# Substitutions in a minibinder against a Sporichthya VapC toxin

Target, a type II toxin-antitoxin system VapC family toxin from Sporichthya (possibly one domain of it): MSTLLLDTHAYAWAISTPDRLSDRARGAITDIGNDVLVSAVTAWELAIKFHSGKWPEAEALVSQHDMYCRRLGAHHRPITAADAIRAGTMTWAHPDPFDRMLAAQAMLAQATLVTRDNVFSELPGLPVLW

Starting binder, 94 residues: DLLDRILEFFASFGIDAPDITVSKSDDGVYFIKFRVEAKSRREADEILERIEEALERLMRELGIDFKMRFFIERRTGDDDGIIDFYITVRPEDQ

This is the structural model for those sequences.
Amino acid sequence: MSTLLLDTHAYAWAISTPDRLSDRARGAITDIGNDVLVSAVTAWELAIKFHSGKWPEAEALVSQHDMYCRRLGAHHRPITAADAIRAGTMTWAHPDPFDRMLAAQAMLAQATLVTRDNVFSELPGLPVLW
Amino acid sequence: DLLDRILEFFASFGIDAPDITVSKSDDGVYFIKFRVEAKSRREADEILERIEEALERLMRELGIDFKMRFFIERRTGDDDGIIDFYITVRPEDQ
């Protein structure tokens, strides 16, 4: 039994195009013995990218966010001050605030981050899965 | 048994083989894949909402503790979808 935190693309693909997930990521997300977390950071990132036109396919992911999380049996992870302080101060050269927040939340929740992005492997002590 | 009830439930929605596959793990988890034919993602979401609500009602009426996880397996080129979801059945009435 593991706790999984989905990065934004893993979440979006789990909802709309699971074929883009690796077999390992898909198996882990569908394993009912695992707890799945979806961060408020993902909701924020999707909303910004939809609003700016960078991700027009995200409309339903934004407008029906609660329904899709319920379908995954996922738990919402809010942003806490501890999450934000860890994200803002941790030693990591990668500057993307969404990625830093997801990494901080995964570490503080003792979760495995489900992500295709190899940049997260630079962080010691953060389990990643793909 | 519960497998038969699940198959009958999906048959009442017009979903039977080959459009449904059901298996059971050694620890009692049912894995159900089924196909929803829909003209759009929105229509598929609406059909799935109806199925989820009706299945949840059925499980409550049977007195079965359960978890469900819907997972959209794949969207095909004709707006059809294949959906995986899981039911955990915990028999508590002994």
């Amino acid at each position: 039994m593991s706790t999984l935190l989905l990065d934004t693309h893993a979440y979006a693909w789990a909802i709309s195009t699971p074929d883009r997930l690796s077999d390992r990521a898909r198996g882990a997300i569908t394993d009912i013995g695992n707890d799945v977390l979806v961060s408020a950071v993902t909701a924020w990132e999707l909303a910004i990218k939809f609003h700016s036109g960078k991700w027009p396919e995200a409309e339903a992911l934004v407008s029906q966010h609660d329904m899709y999380c319920r379908r995954l049996g996922a738990h919402h992870r809010p942003i806490t001050a501890a999450d934000a302080i860890r994200a803002g101060t941790m030693t990591w050269a990668h500057p993307d605030p969404f990625d830093r927040m997801l990494a901080a939340q995964a570490m503080l929740a003792q979760a495995t981050l489900v992500t295709r992005d190899n940049v997260f492997s630079e962080l010691p002590g953060l389990p990643v899965l793909w | 048994d519960l497998l038969d009830r699940i198959l009958e439930f999906f048959a009442s929605f017009g979903i039977d083989a080959p459009d449904i596959t059901v298996s059971k793990s050694d620890d009692g988890v049912y894995f159900i894949k089924f196909r929803v034919e829909a003209k759009s993602r929105r229509e598929a979401d609406e059909i799935l909402e109806r199925i989820e609500e009706a299945l949840e009602r059925l499980m409550r009426e049977l007195g079965i503790d359960f978890k469900m996880r819907f997972f959209i397996e794949r969207r095909t080129g004709d707006d059809d979808g294949i959906i995986d979801f899981y039911i955990t059945v915990r028999p508590e009435d002994q």

The target site comprised helical residues (Ala14 to Ser16, Pro18, Asp19, Arg26, Ile29, Thr30, Met67, Tyr68 and Arg70 to Leu72), strand residues Asp35 and Val36, and loop residues Asp31, Ile32, Asn34 and Gly73.

All structures and all changes in binding described here were computed, not measured. Each variant was built on the current lead and compared with it, and substitutions always refer to the binder. The first lead was the starting design, which could not be placed on the target with confidence.

## 1. Lys33→Arg + Arg74→Tyr

Binder Lys33 lay in the second strand and Arg74 in a loop, neither with assignable contacts. The model returned essentially unaltered binding for this pair. Arg33 found no lasting partner and Tyr74 only grazed target Ser16, apparently too little to matter. Neither was kept.

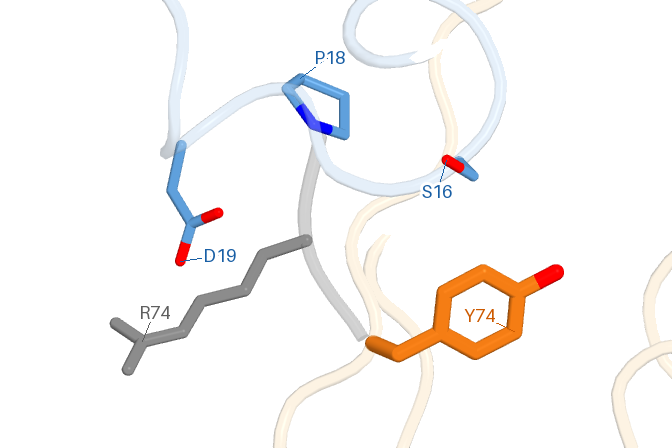
Arg74→Tyr with target Ser16, Pro18 and Asp19; in close-ups the old side chain is gray, the new one orange and the target's residues blue. Here and below, any dashes link polar atoms that lie close in one sampled model; a bond that most other predictions lack is treated as absent in the text.

## 2. Phe71→Ala

Binder Phe71 sat in the third strand, its partners still unknown. According to the prediction, alanine made the binder worse at holding the target. The variant also lacked a reliable pose, so no contact explained the decline, though losing a large hydrophobic surface was a plausible cause. Phe71 stayed.

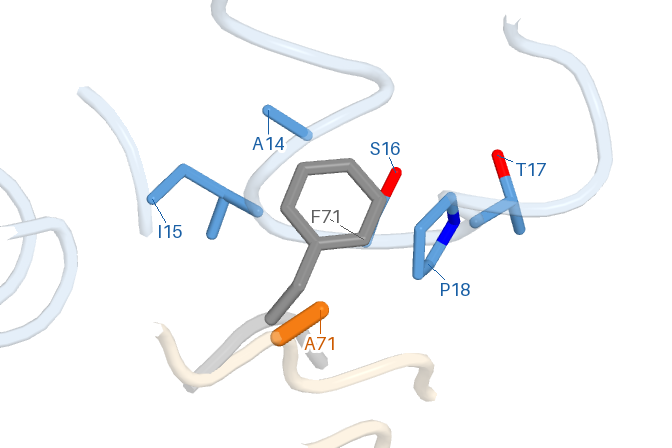
Phe71→Ala with target Ala14 to Pro18, the old binder laid onto the new pose.

## 3. Arg41→Ile + Asp45→Gln

These substitutions removed two charges from the binder's second helix, where no contacts had been established. The expected effect on affinity was detrimental. Placement remained uncertain and the two effects could not be separated, so the variant was dropped without a structural explanation.

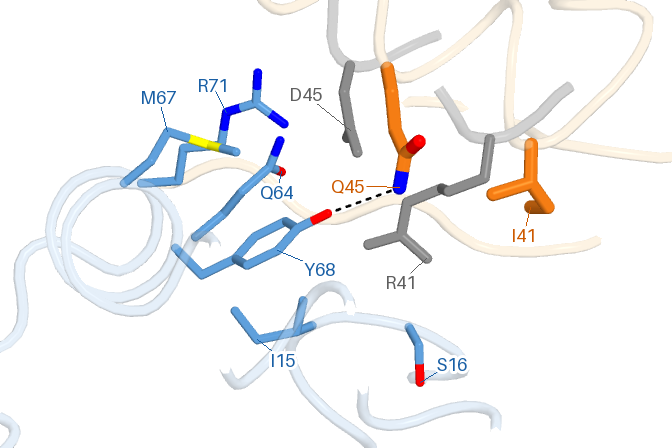
Arg41→Ile + Asp45→Gln with target Ile15, Ser16, Met67, Tyr68 and Arg71.

## 4. Ile72→Phe

Binder Ile72, in the third strand, had no defined partner either. Relative to the current lead, modelled binding persisted about unchanged. The new ring rested against target Ile15, a chemically suitable hydrophobic pairing that brought no clear advantage. The starting design remained the lead.

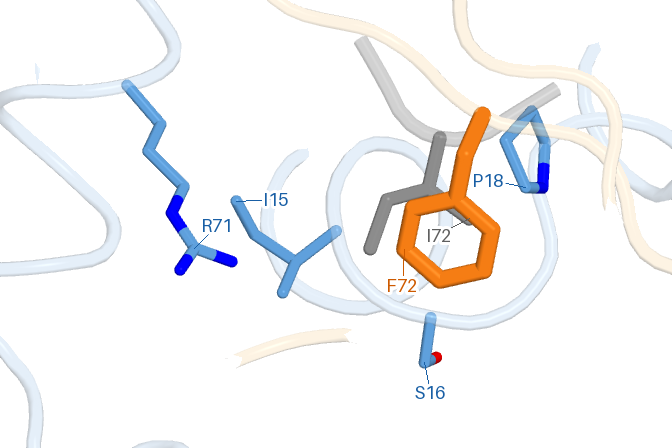
Ile72→Phe with target Ile15, Ser16, Pro18 and Arg71.

## 5. Glu52→Arg + Arg90→Lys

Binder Glu52 belonged to the second helix and Arg90 to the fourth strand, both without known contacts. Predicted binding went sharply up, and this variant became the current lead.

The binder now had a defined pose, with Lys90 lying against target Ile32 and Arg52 against target Arg70. Lysine's methylene groups can cover a hydrophobic side chain, but two neighbouring arginines would ordinarily repel. These contacts did not readily explain so large a gain, and neither substitution could be credited alone.

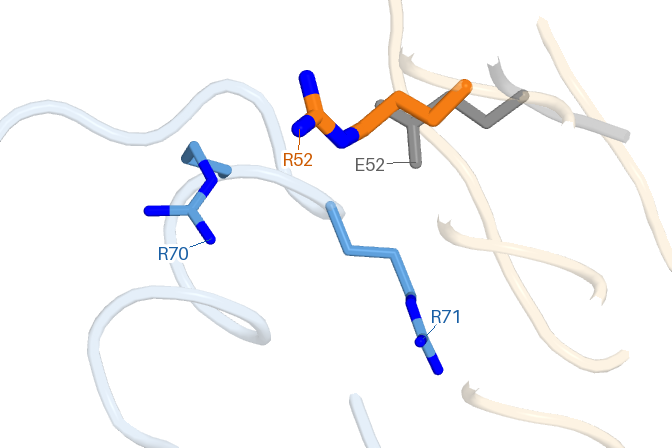
Glu52→Arg with target Arg70 and Arg71.

## 6. Asp45→His

In the current lead, binder Asp45 reached from the second helix to form a salt bridge with target Arg71 and a hydrogen bond with target Tyr68, while nestling against that tyrosine and target Met67. The model reported severely impaired binding with histidine, and the pose became unreliable. A bulkier, mostly neutral ring probably could not replace a carboxylate serving both polar partners. Asp45 was retained.

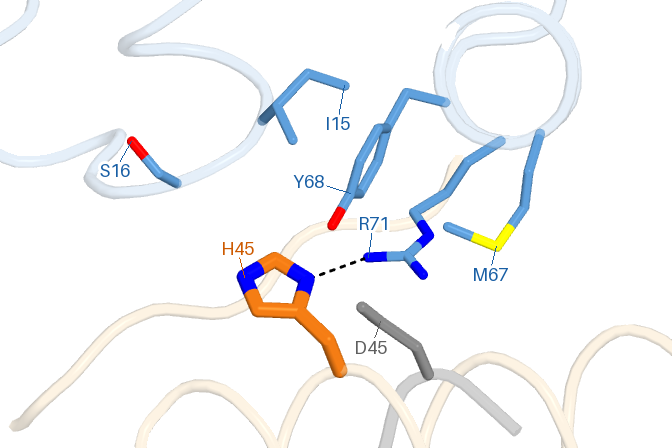
Asp45→His with target Met67, Tyr68 and Arg71.

## 7. Met68→Ser + Ile87→Val

Binder Met68, in the third strand, only brushed target Ile32, Arg71, Leu72 and Gly73, while Ile87 in the fourth strand had no persistent target contact. The prediction left the binder no better or worse at holding the target. Ser68 kept the same faint contacts and Val87 made none, suggesting that neither original side chain contributed much to the interface. The lead was unchanged.

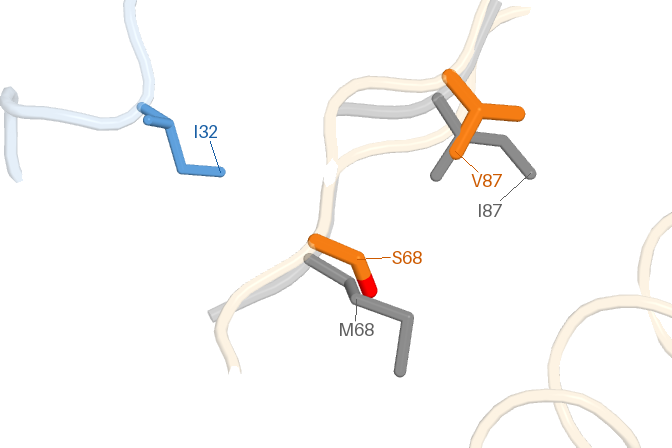
Met68→Ser + Ile87→Val with target Ile32.

## 8. Asp45→His + Glu73→Phe

Binder Asp45 bridged target Tyr68 and Arg71, and Glu73 in the third strand lightly touched target Arg26. The computed effect on affinity was strongly detrimental, and no dependable pose emerged. Since His45 alone had done the same, this discarded variant revealed little about Phe73.

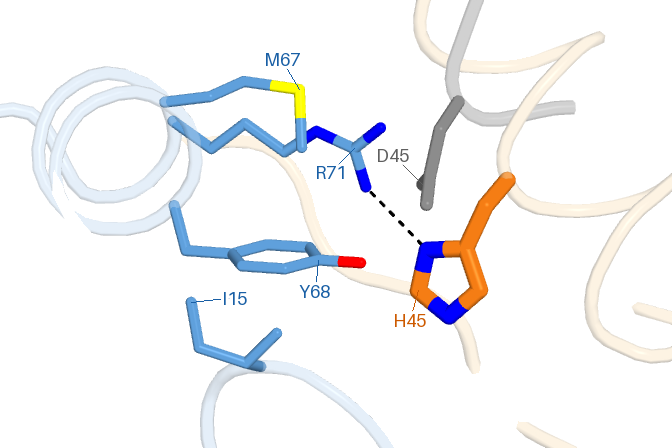
Asp45→His with target Ile15, Met67, Tyr68 and Arg71.

## 9. Asp45→His + Met68→Ser

This pair replaced the binder's salt-bridging aspartate and the methionine that skimmed target Ile32 and Arg71 to Gly73. Against the current lead, predicted binding deteriorated greatly, and the binder's placement became uncertain. Ser68 had been tolerated in variant 7, which pointed to His45 as the cause. Neither was carried forward.

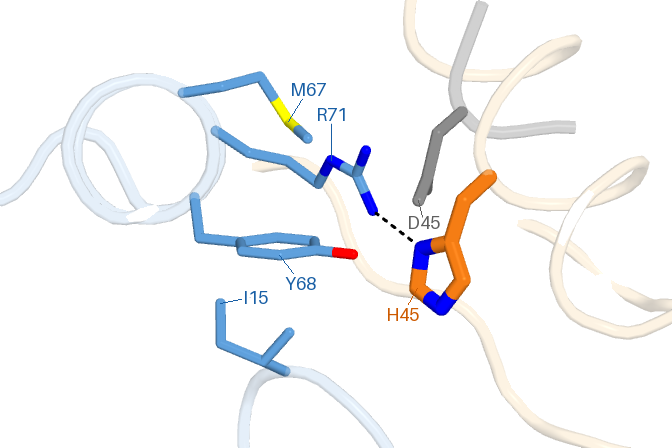
Asp45→His with target Met67, Tyr68 and Arg71.

## 10. Asp45→His + Ile72→Met

Binder Asp45 engaged target Met67, Tyr68 and Arg71, whereas Ile72 made glancing contact with target Ile15 and Pro18. Modelled binding was far down, and the variant was set aside.

Here His45 hydrogen-bonded to target Arg71, but the salt bridge and the contacts with target Met67 and Tyr68 were gone. Met72 brushed target Ile15, Ser16 and Pro18, and binder Phe71 settled against that proline. These additions apparently could not offset the missing carboxylate.

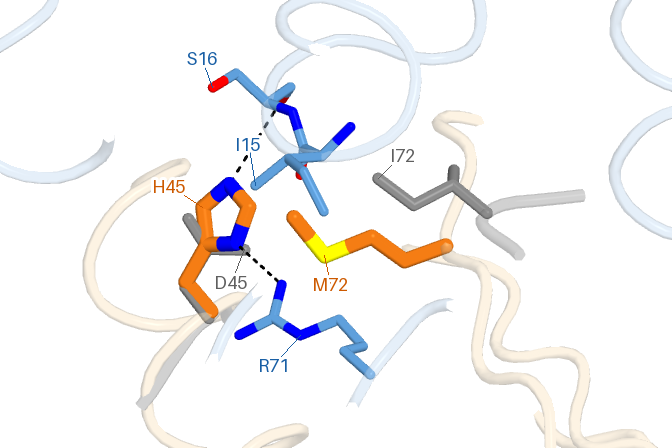
Asp45→His + Ile72→Met with target Ile15, Ser16 and Arg71, the old binder laid onto the new pose.

## 11. Met68→Ser + Phe70→Leu

In the binder's third strand, Met68 had only its faint contacts, while Phe70 leaned on target Arg71 and shared a backbone-to-backbone hydrogen bond with it. The model indicated impaired binding, so the lead stood. Ser68 and Leu70 preserved all those contacts, leaving the decline unexplained. The earlier tolerance of Ser68 made leucine the likelier cause, although it was not tested alone.

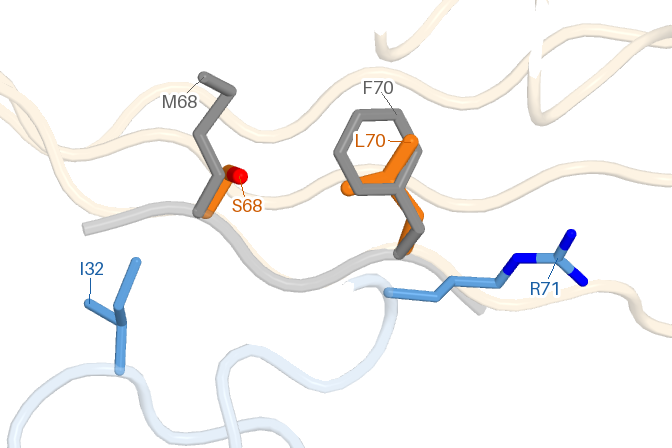
Met68→Ser + Phe70→Leu with target Ile32 and Arg71.

## 12. Asp45→His + Thr88→Met

Binder Asp45 paired with target Tyr68 and Arg71, and Thr88 in the fourth strand sat against target Ile32. The variant was predicted to be much worse at holding the target and had no trustworthy pose. His45 was sufficient to account for that, so methionine's suitability beside the isoleucine remained unknown. Both were discarded.

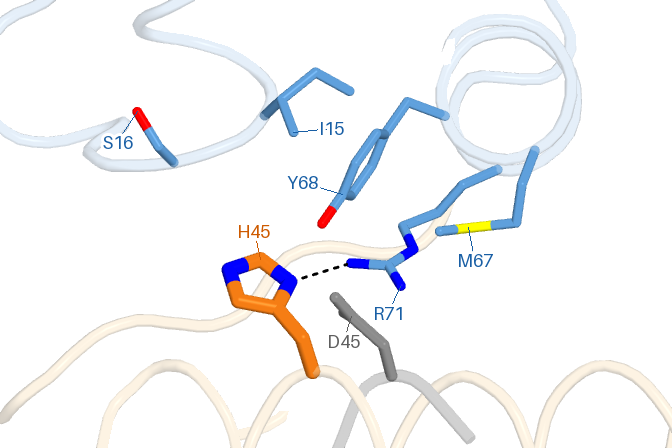
Asp45→His with target Ser16, Met67, Tyr68 and Arg71.

## 13. Glu49→Met + Arg69→Glu

Binder Glu49, in the second helix, rested on target Met67. Arg69, in the third strand, hydrogen-bonded to the backbone of target Ile29, Asp31, Asn34 and Leu72 and lay along target Ile32 and Leu72. The expected effect on affinity was highly detrimental, with the pose no longer defined.

Arginine can donate hydrogen bonds to several backbone carbonyls at once, whereas glutamate's carboxylate cannot. Losing that network was the likeliest explanation, though Met49 may have contributed. The variant was dropped.

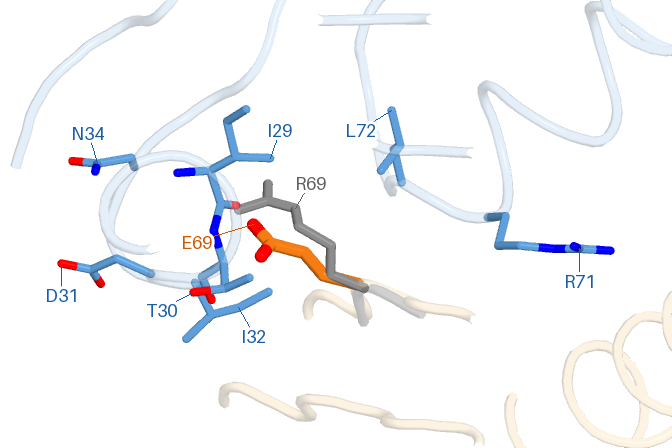
Arg69→Glu with target Ile29, Asp31, Ile32, Asn34 and Leu72, the variant laid onto the earlier design's pose.

## 14. Phe70→Ala

Binder Phe70 met target Arg71 through both side-chain packing and a backbone hydrogen bond. Relative to the current lead, computed binding improved, and this variant took its place.

Ala70 gave up the packing but kept the hydrogen bond, and binder Arg41 gained one to the backbone of target Ser16. A small side chain may have let the binder settle more favorably. Size alone was an incomplete explanation, since the variant with leucine, also smaller than phenylalanine, had fared worse.

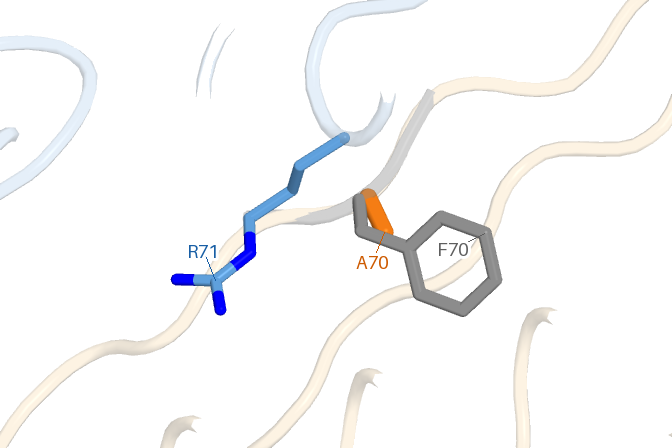
Phe70→Ala with target Arg71.

## 15. Val29→Thr + Asp45→Asn

Binder Val29, in the second strand, contacted target Ile32, while Asp45 still held target Tyr68 and Arg71. Predicted binding fell steeply, and neither substitution was kept.

Thr29 stayed against the isoleucine. Asn45 hydrogen-bonded to target Arg71 but lost the salt bridge and the tyrosine contacts, and binder Glu49 formed a salt bridge with that arginine instead. Asparagine is nearly aspartate's size, suggesting that the charge at position 45 mattered, although the more polar Thr29 could also have carried a cost.

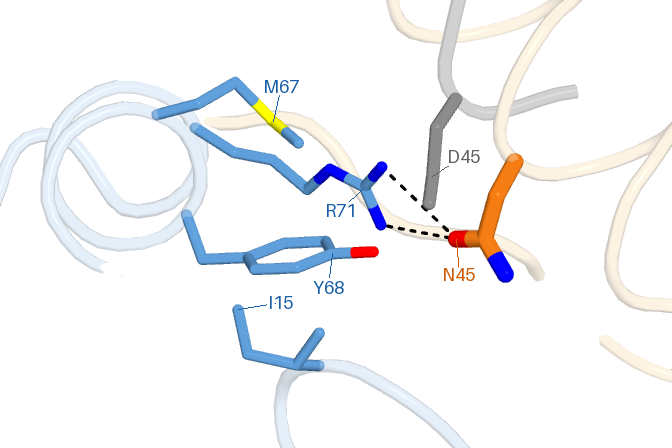
Asp45→Asn with target Met67, Tyr68 and Arg71.

## 16. Ala17→Asp + Glu73→Phe

Binder Ala17 lay in a loop without a stable target contact, and Glu73 just reached target Pro18 and Arg26. The model showed improved binding, making this variant the current lead.

Asp17 found no steady partner, but Phe73 fitted against target Pro18, Asp19 and Arg26. Binder Arg41 gained a hydrogen bond to the backbone of target Ile15, while also nearing the like-charged target Arg71. An aromatic ring suits the nonpolar surfaces of proline and the arginine stem, so Phe73 was the more plausible contributor, though it was never isolated.

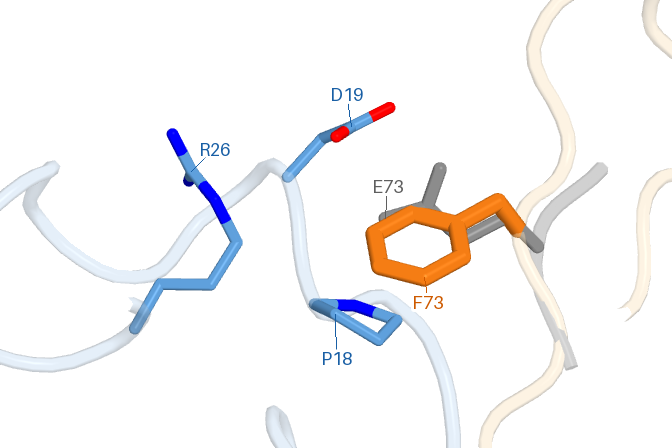
Glu73→Phe with target Pro18, Asp19 and Arg26.

## 17. Asp45→His + Ala70→Leu

Binder Asp45 was bonded to target Tyr68 and Arg71, and Ala70 to the backbone of that arginine. According to the prediction, the binder became far worse at holding the target, and it could no longer be placed reliably. This matched the other His45 variants, so any added cost of Leu70 was hidden. The lead was retained.

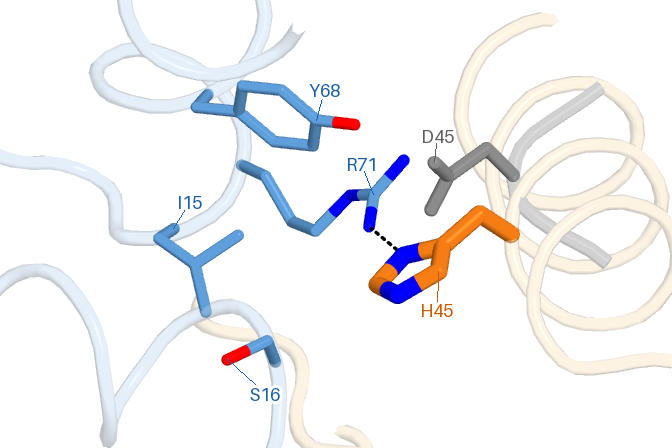
Asp45→His with target Ile15, Ser16, Tyr68 and Arg71.

## The final design

The best design was variant 16, carrying Ala17→Asp + Glu52→Arg + Phe70→Ala + Glu73→Phe + Arg90→Lys. It had a confidently modelled interface and was predicted to bind far better than the start.

Final sequence: DLLDRILEFFASFGIDDPDITVSKSDDGVYFIKFRVEAKSRREADEILERIREALERLMRELGIDFKMRAFIFRRTGDDDGIIDFYITVKPEDQ

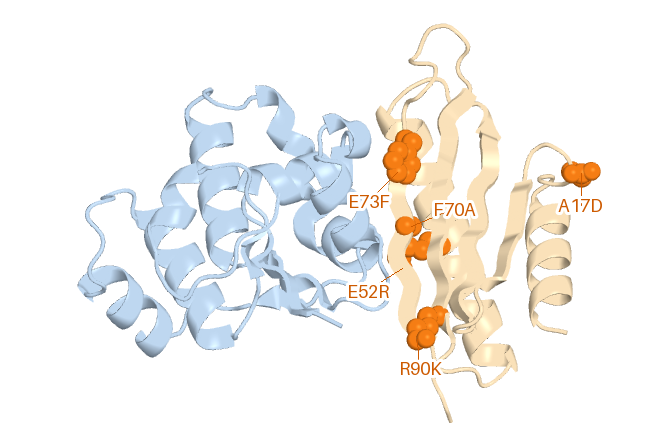
The whole final complex, with the target pale blue, the binder pale orange and side chains that differ from the start as orange spheres.

## What this target wants from a binder

The predictions favored an interface carried mainly by the binder's second helix and third strand. On the helix, the clearest preference was for aspartate at position 45, pairing with target Arg71 and Tyr68. Binder Arg41 bonded to the backbone of target Ile15 and Ser16, while Leu48 and Glu49 lay against target Arg71 and Met67, respectively.

On the strand, the models favored arginine at 69 to reach the target's backbone, and alanine at 70, where the backbone supplied the bond. Aromatic rings suited position 71, against target Ile29, Thr30 and Leu72, and probably 73, against target Pro18, Asp19 and Arg26. Target Ile32 was covered by binder Val29, Lys67, Arg69, Thr88 and Lys90, with Lys67 also forming a salt bridge to target Asp35. Arg52 and Lys90 were favored as a pair, for reasons the contacts left unclear.

The predictions argued against histidine at binder position 45 and alanine at 71. From combined substitutions, they also counted against asparagine or glutamine at 45, glutamate at 69 and leucine at 70. The changes at binder positions 33, 68, 74 and 87, which had little or no target contact, offered no predicted gain.